# Side-chain swaps in a nanobody against a Thermoactinomyces NUMOD4 protein

Target, a NUMOD4 domain-containing protein from Thermoactinomyces (possibly a single domain of it): MIDRQLLERWEPVKGYEGLYSISNYGRIRREQRVIINIRGNRQVIPEKILRPYYRRGWGKQITLRDRNGKVRTHLVDVLYRKHF

Starting nanobody (VHH): QVQLVETGGGLVQTGGSLRLSCKASGRTYDIDTMGWFRQAPGKERDFVAKILGYDGPTTYADSVKGRFTISRDNASNMVYLLMNNLKPEDTAVYYCAAADTLGEGLYSPEDFDYWGQGTQVTVSS

A model of the two together, with the target as the first chain:
């Protein structure tokens, strides 16, 4: 892993296809999406590299929202190993 | 960069109500979590409430559950804290805070990236 590549590669996060991607560098990205806001207008939400957070005793974590609006917290290391 | 400005603080009697407002400006599309903290004299800045994303979920400190409501108006980039049934122990400087990630686990001041300057709420007997 440490010695594997010069270029960052991205895979869709399993269960969050089209919403989030994870890279071989362990970064998580929220994908760009278009929503209809509360006024009925089209709004583009740009892509963004997400910042993980730490909880004592748990390691690096990220919170993701699925297609149904459900929020779940994942261990970044566990999420990474599912994809790389 | 994001700037946060609180308004709506003031003096209110026990049992009264107050609504705090926080206006966000700048690169506000980077803000995924917004919340409120408060600091009483001689105490640390304590978590009050937060809202994840545009429409929730919301989370409250136990001491304010059932009395305070956080809400967000995405069209105006406003976050509100409606405070009902106020008590003298609610007296504090209230701070609006924001983080650039979704924060189900964000409860400490260190978890938040942007802060307002605060607004004083005083609850008299």

The site lay across target strands and loops, rich in basic residues (R30, K48, R51, R55, R65) and including Y53, T63, V71 and T73. The nanobody's CDR1 sat by target R30, P46 and K48, CDR2 met R65 and V71, and CDR3 reached from K48 and R51 over to T63 and T73. Residues are numbered sequentially along each chain, without an antibody scheme.

Every structure and binding change here came from a computational model, and none was measured. Each mutant was built on the best design so far, called the baseline, and compared with it. Swaps are always on the nanobody.

Mutant 1. L52Y+D111P changed a CDR2 leucine whose backbone hydrogen-bonded to target R65 and a CDR3 aspartate that grazed target R51. The pair underperformed in silico, and the model could not place it reliably. Tyrosine adds bulk and proline restricts a loop, so either could have been responsible.

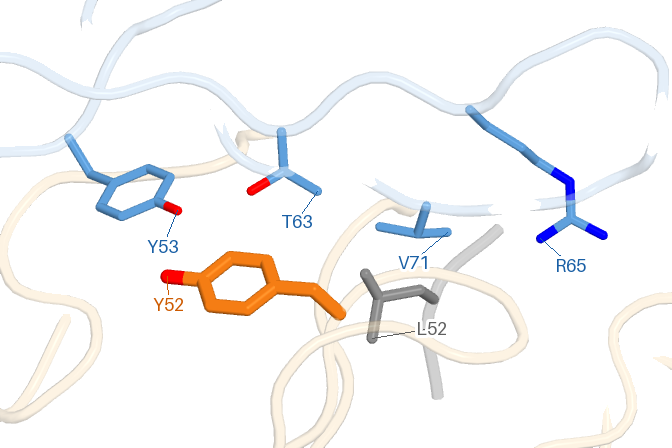
L52Y near target T63, R65 and V71, with the old side chain in gray, the new one in orange and target residues in blue. Throughout, dashed lines are the polar contacts of just the one model drawn; the discussion ignores those that don't recur across predictions.

Mutant 2. G105A+D113Y altered CDR3 twice: G105 had a backbone hydrogen bond to target R55, and D113 a salt bridge to target R51. The result was a poorer predicted binder with an uncertain binding mode. Tyrosine cannot form that salt bridge, but the cause remained unresolved.

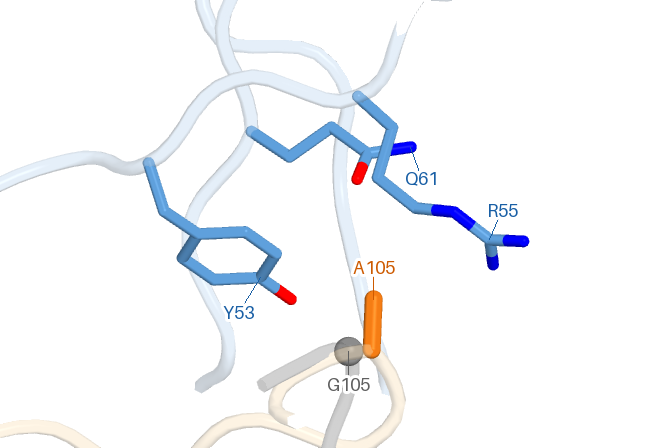
G105A beside target Y53, R55 and Q61.

Mutant 3. D30Y+D111W put aromatics in place of CDR1's D30, whose backbone bonded to target K48, and D111, at the edge of target R51. This was expected to reduce affinity. No trustworthy complex emerged to show whether either ring was in the way.

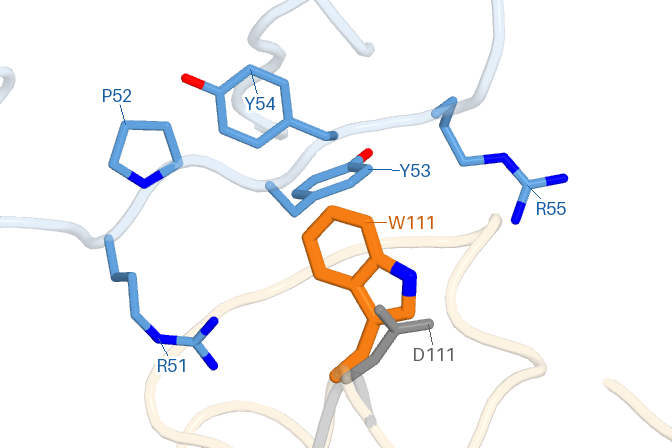
D111W overlaid on the baseline pose, near target R51, Y53, Y54 and R55.

Mutant 4. E104F+G105Y replaced neighbors in CDR3. E104 had rested against target T63 and V71 and hydrogen-bonded to T73, while G105's backbone bonded to target R55. The outcome was a predicted loss, without a dependable structure. Phenylalanine lacks glutamate's hydrogen-bonding oxygens, which may have mattered, though the swaps could not be separated.

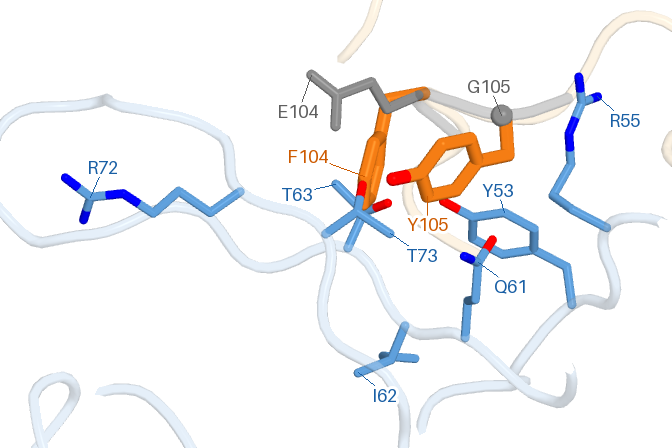
E104F+G105Y overlaid on the baseline pose, by target Y53, R55, T63 and T73.

Mutant 5. D30P+D32S removed two CDR1 acids: D30, with its backbone bond to target K48, and D32, which formed salt bridges with target R30 and K48. The mutant was predicted to bind more weakly, and its position on the target was unclear. Losing charge pairing in so basic a patch was a plausible cause, as was proline's constraint on the loop.

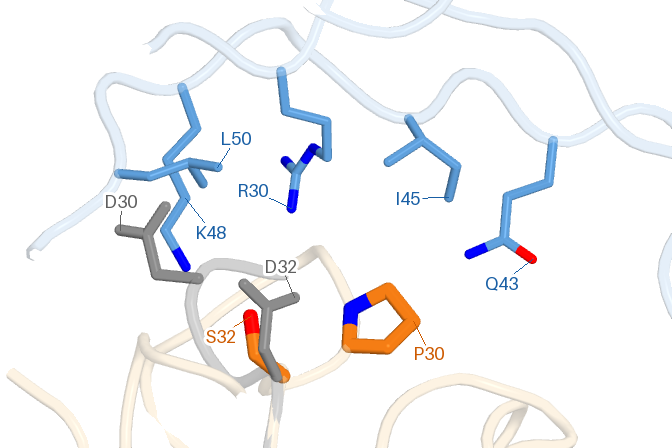
D30P+D32S overlaid on the baseline pose, near target R30, I45 and K48.

Mutant 6. P57G acted alone on a CDR2 proline that lay against target V71. It underperformed in silico and yielded no convincing pose. Glycine offers no side chain to the valine and loosens the backbone, so the proline probably contributed packing, loop shape or both.

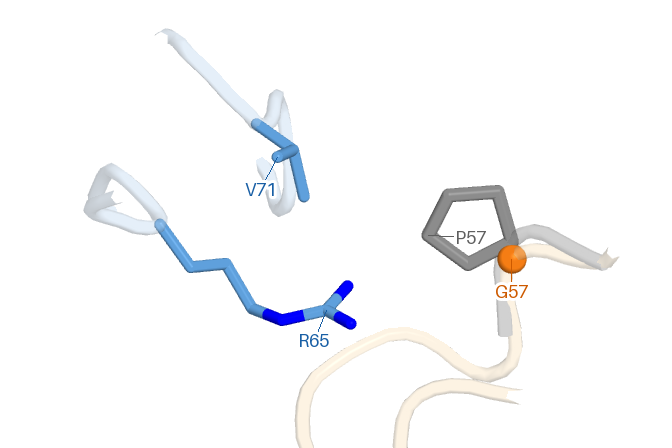
P57G overlaid on the baseline pose, beside target R65 and V71.

Mutant 7. D111Q exchanged the aspartate skimming target R51 for a longer, neutral amide. It was a better predicted binder and became the baseline. Q111 hydrogen-bonded to the backbone of target Y54, and its own backbone bonded to target R51. Elsewhere, nanobody L52 gained contact with target V71, E104 gained a backbone bond to target T63, and G105 lost its bond to target R55. Glutamine's reach and ability to donate a hydrogen bond likely suited the target's main chain.

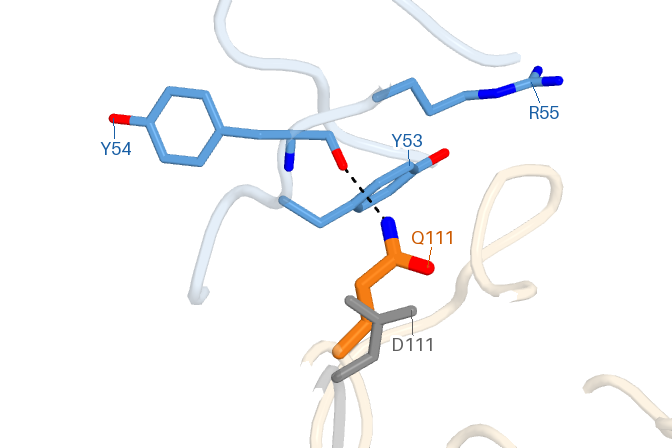
D111Q alongside target Y53, Y54 and R55.

Mutant 8. D55E+G105Y lengthened a CDR2 acid that hardly reached target R65 and gave a ring to G105, whose backbone now bonded to target Y53. The pair outperformed the baseline in silico and was carried forward. E55 lay along target R65 and formed a salt bridge with it. Y105 kept the backbone bond and nestled against target Y53, R55 and T73. These additions apparently outweighed the loss of E104's contact with target V71 and Q111's bond to target R51, though neither swap could take sole credit. G105Y had also been in mutant 4, which cast suspicion on E104F there.

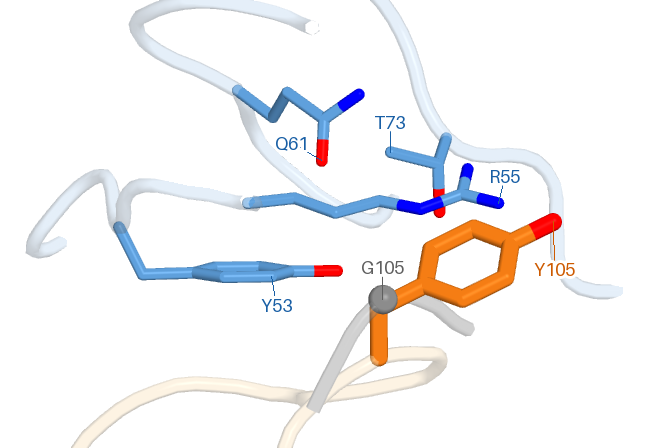
G105Y among target Y53, R55, Q61 and T73.

Mutant 9. L52F changed only the CDR2 leucine that touched target V71 and bonded through its backbone to target R65. The predicted loss was large, and the model found no reliable fit. Since phenylalanine is also hydrophobic, leucine's particular size and shape seemed to matter.

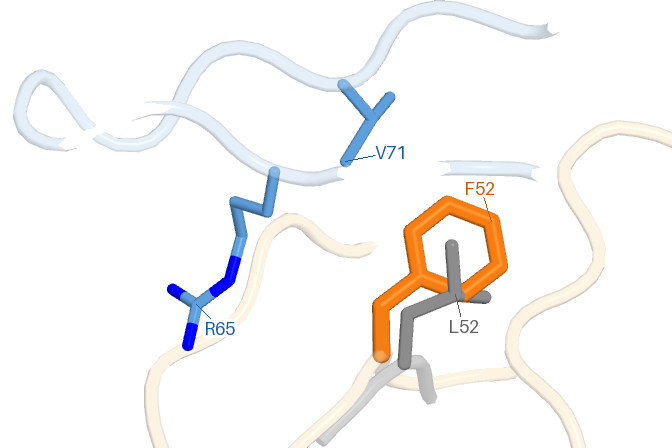
L52F next to target R65 and V71.

Mutant 10. D32Y+Q111I replaced the acid paired with target R30 and K48 and the glutamine bonded to target Y54's backbone. It was a far poorer predicted binder, with no settled orientation. Neither new side chain could reproduce its predecessor's polar interaction, so both were suspects.

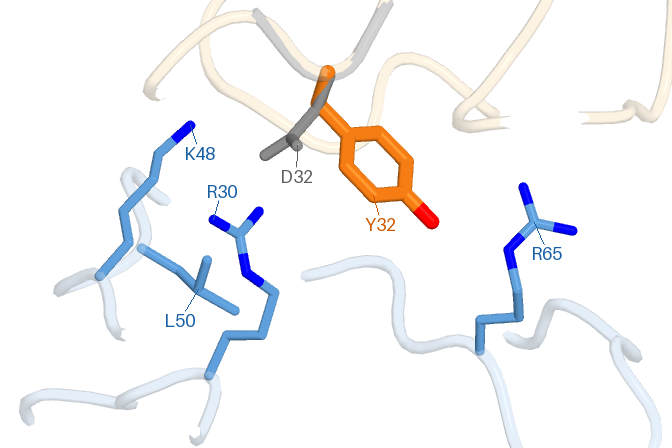
D32Y overlaid on the baseline pose, near target R30, K48 and L50.

Mutant 11. D100Y+E104W put large rings into CDR3. D100 had a salt bridge to target R51 and a backbone bond to target K48, and E104 had hydrogen bonds to target T63 and T73. Binding was predicted to be much weaker, and the complex could not be modelled with confidence. Trading two well-connected acids for bulk probably cost polar contacts, crowded the loop, or both.

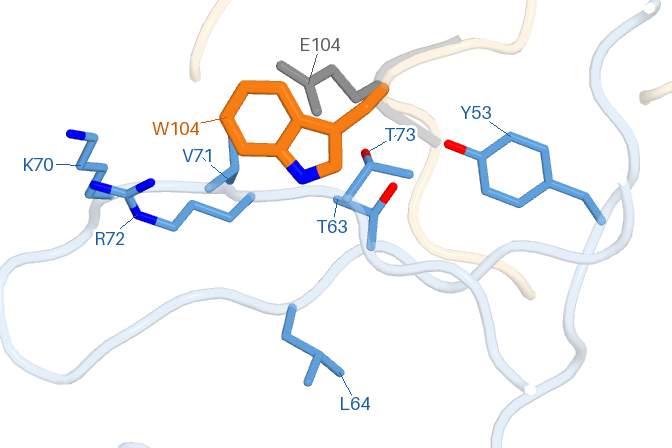
E104W overlaid on the baseline pose, by target T63, V71, R72 and T73.

Mutant 12. L106M+D113M introduced methionines where CDR3 leaned on target Y53 and formed a salt bridge with target R51, respectively. The pair was expected to enhance affinity and became the new baseline. M106 still touched target Y53, M113 lay against target R51, and nanobody E104 gained a backbone bond to target Y53. The salt bridge was thus dispensable here, perhaps because flexible methionine can fit along an arginine while D100 still supplies the opposite charge. Each swap's share remained unknown.

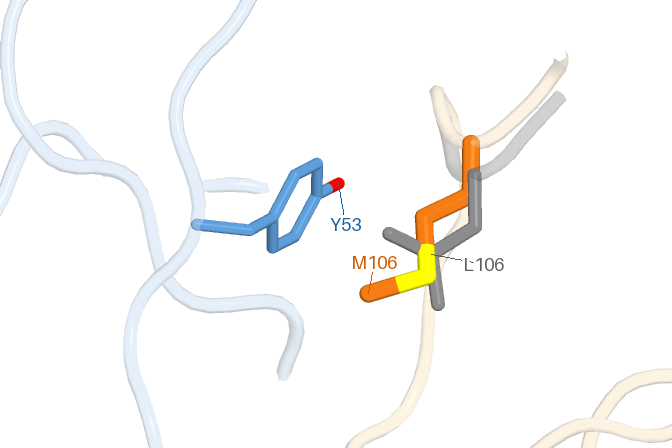
L106M against target Y53.

Mutant 13. L52P+D100G changed the leucine contacting target R65 and V71 and the aspartate contacting target K48 and R51. It underperformed badly in silico and had no credible docked structure. Proline may have distorted CDR2, while glycine removed the remaining acid paired with target R51.

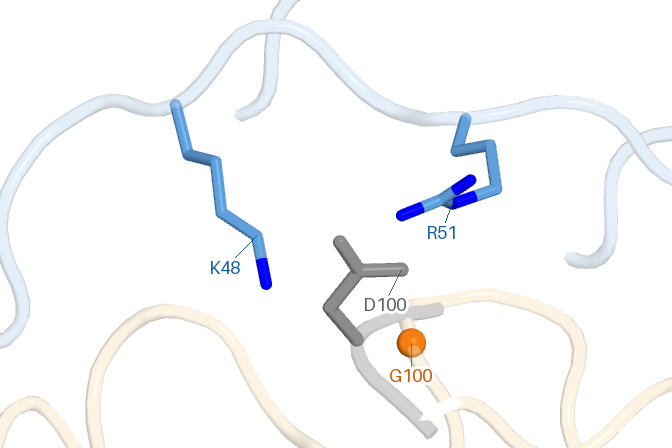
D100G overlaid on the baseline pose, near target K48 and R51.

Mutant 14. E55I+L102A replaced the glutamate lying along target R65 and a CDR3 leucine that met target T63 through both packing and a backbone bond. A large predicted loss followed. I55 only brushed target R65, and A102 kept the bond but lost the packing. Nanobody E104 also lost its bond to target T73's backbone, while nanobody Y54 gained contact with target I45. The shorter side chains probably left R65 and T63 poorly covered.

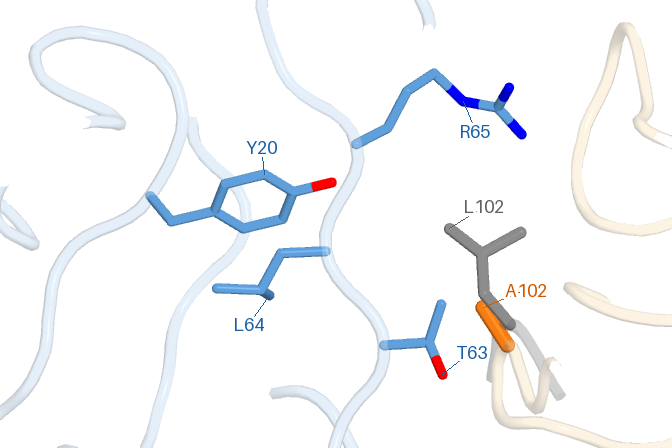
L102A near target Y20, T63, L64 and R65.

Mutant 15. D30H placed histidine at the CDR1 position whose backbone bonded to target K48. Predicted binding was essentially unchanged, and the baseline stayed. H30 kept the same bond, suggesting that this contact did not need an acidic side chain.

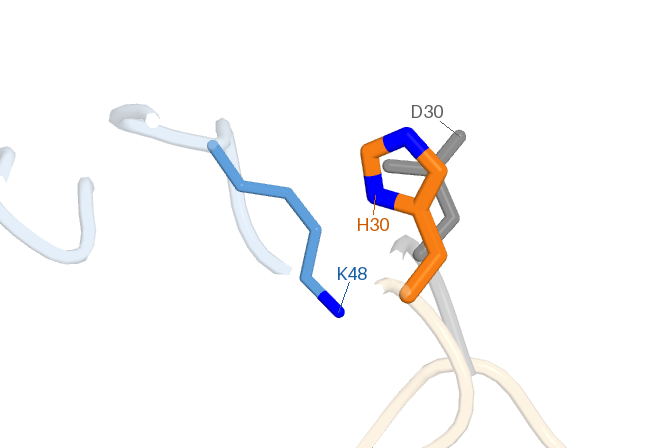
D30H beside target K48.

Mutant 16. L52M+P57M changed both CDR2 residues touching target V71, one of which, L52, also bonded to target R65. The mutant was expected to reduce affinity sharply, and its placement was unreliable. Both positions stayed nonpolar, so greasiness alone seemed insufficient without the shape of leucine, proline or both.

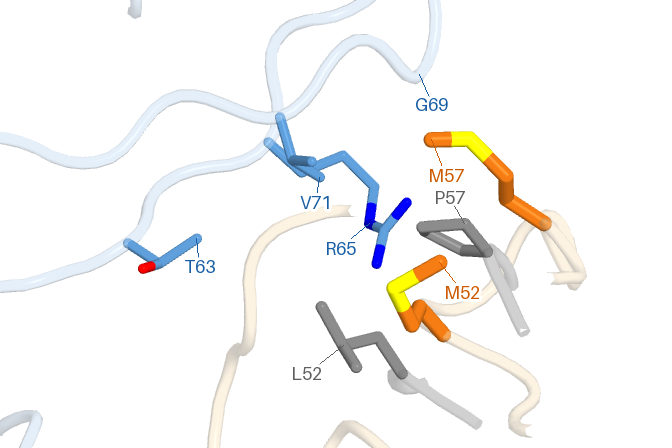
L52M+P57M overlaid on the baseline pose, near target T63, R65 and V71.

Mutant 17. L102Q+M113Q put polar amides in place of the residues resting on target T63 and R51. This was a poorer predicted binder. Q102 hydrogen-bonded to target Y20 and T63's backbone and touched target L50, but Q113 scarcely reached target R51. Nanobody L52 lost its hold on target R65 and V71, although nanobody D32 gained packing with target K48, and nanobody Y54 with target I45 and P46. The new contacts apparently failed to repay the lost ones.

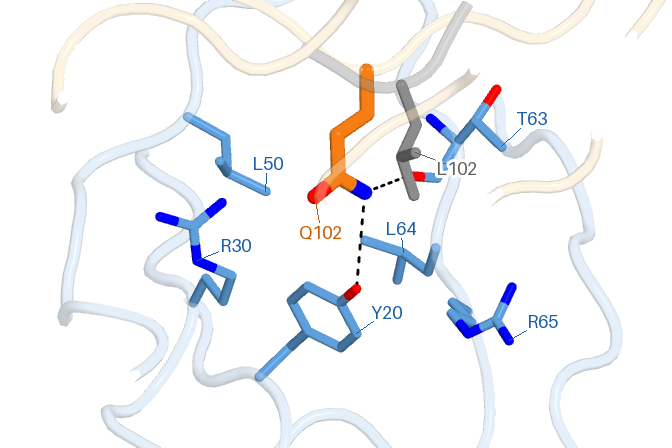
L102Q among target Y20, L50, T63 and R65.

Mutant 18. Y105D+Q111D put acids in place of the tyrosine set against target Y53, R55 and T73 and the glutamine bonded to target Y54. It was predicted to bind far more weakly. D105 formed a salt bridge with target R55 and a hydrogen bond to target Q61, but no longer met Y53 or T73, and D111 merely grazed target R51. Nanobody L102 and E104 lost their backbone bonds to target T63, and E104 its bond to target Y53. Matching charges seemed a poor substitute for these contacts.

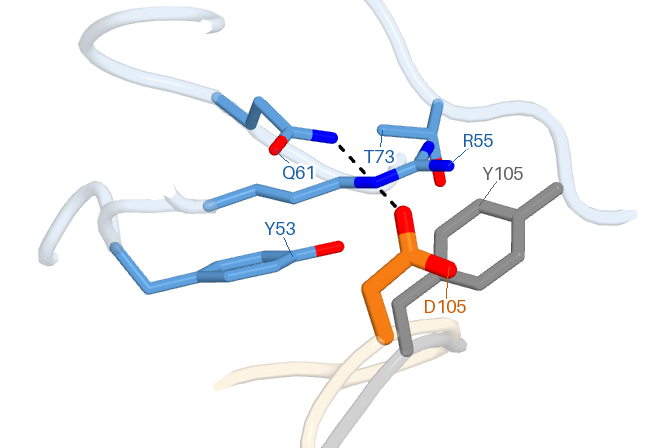
Y105D near target Y53, R55, Q61 and T73.

Mutant 19. E55P+E104V replaced the glutamate along target R65 and the glutamate hydrogen-bonded to target Y53, T63 and T73. The model returned a large predicted loss and no dependable arrangement. Valine cannot make E104's side-chain hydrogen bonds and proline lacks E55's reach, so either could have contributed.

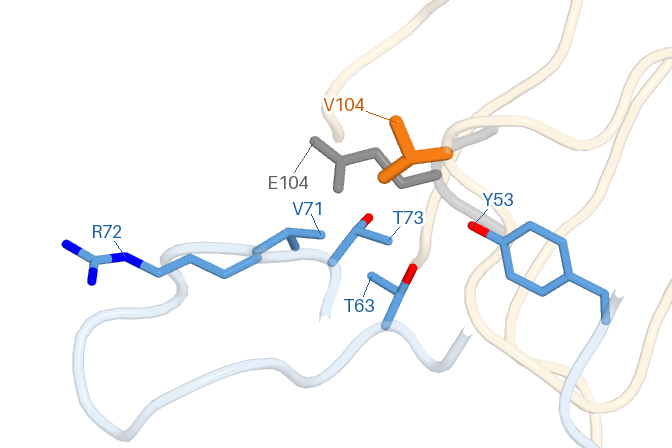
E104V near target Y53, T63, V71 and T73.

The best design overall was mutant 12, carrying D55E+G105Y+L106M+D111Q+D113M. It was a far better predicted binder than the starting nanobody, with a moderately confident modelled interface.

Final nanobody: QVQLVETGGGLVQTGGSLRLSCKASGRTYDIDTMGWFRQAPGKERDFVAKILGYEGPTTYADSVKGRFTISRDNASNMVYLLMNNLKPEDTAVYYCAAADTLGEYMYSPEQFMYWGQGTQVTVSS

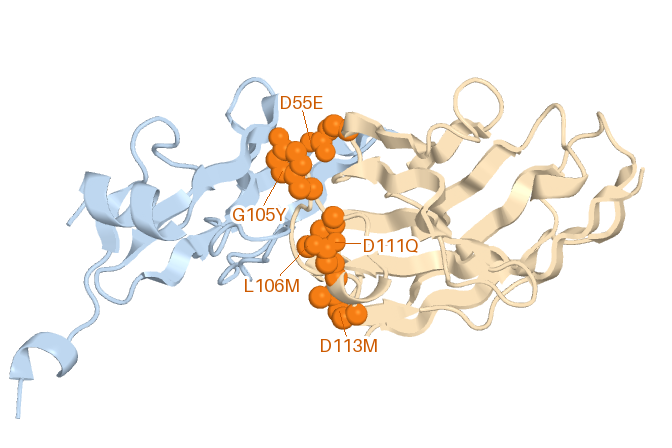
The whole final complex, with the target in pale blue, the nanobody in pale orange and side chains that differ from the start as orange spheres.

The predictions favored a binder that combined a few well-placed acids with close packing and backbone hydrogen bonds. Nanobody D32 paired with target R30 and K48, D100 with target R51, and E104 bonded to target Y53, T63 and T73. Every mutant replacing one of these acids lost ground, though always with a second swap present. Nanobody position 30 was more forgiving, accepting histidine.

In the rest of CDR3, the model preferred leucine at 102 against target T63, tyrosine at 105 against target Y53, R55 and T73, and methionines at 106 and 113 against target Y53 and R51. Glutamine at 111, reaching target Y54's backbone, was the only swap to give a predicted gain on its own. In CDR2, it favored the long acid E55 beside target R65, with L52 and P57 covering target V71.

The predictions argued most directly against L52F and P57G, each a loss in isolation. Paired swaps also cautioned against shrinking L102 or making it polar, replacing E104 with a hydrophobic residue, and giving up Y105's broad contact for a salt bridge. Basic as this site was, extra negative charge did not appear to compensate for a poorer fit.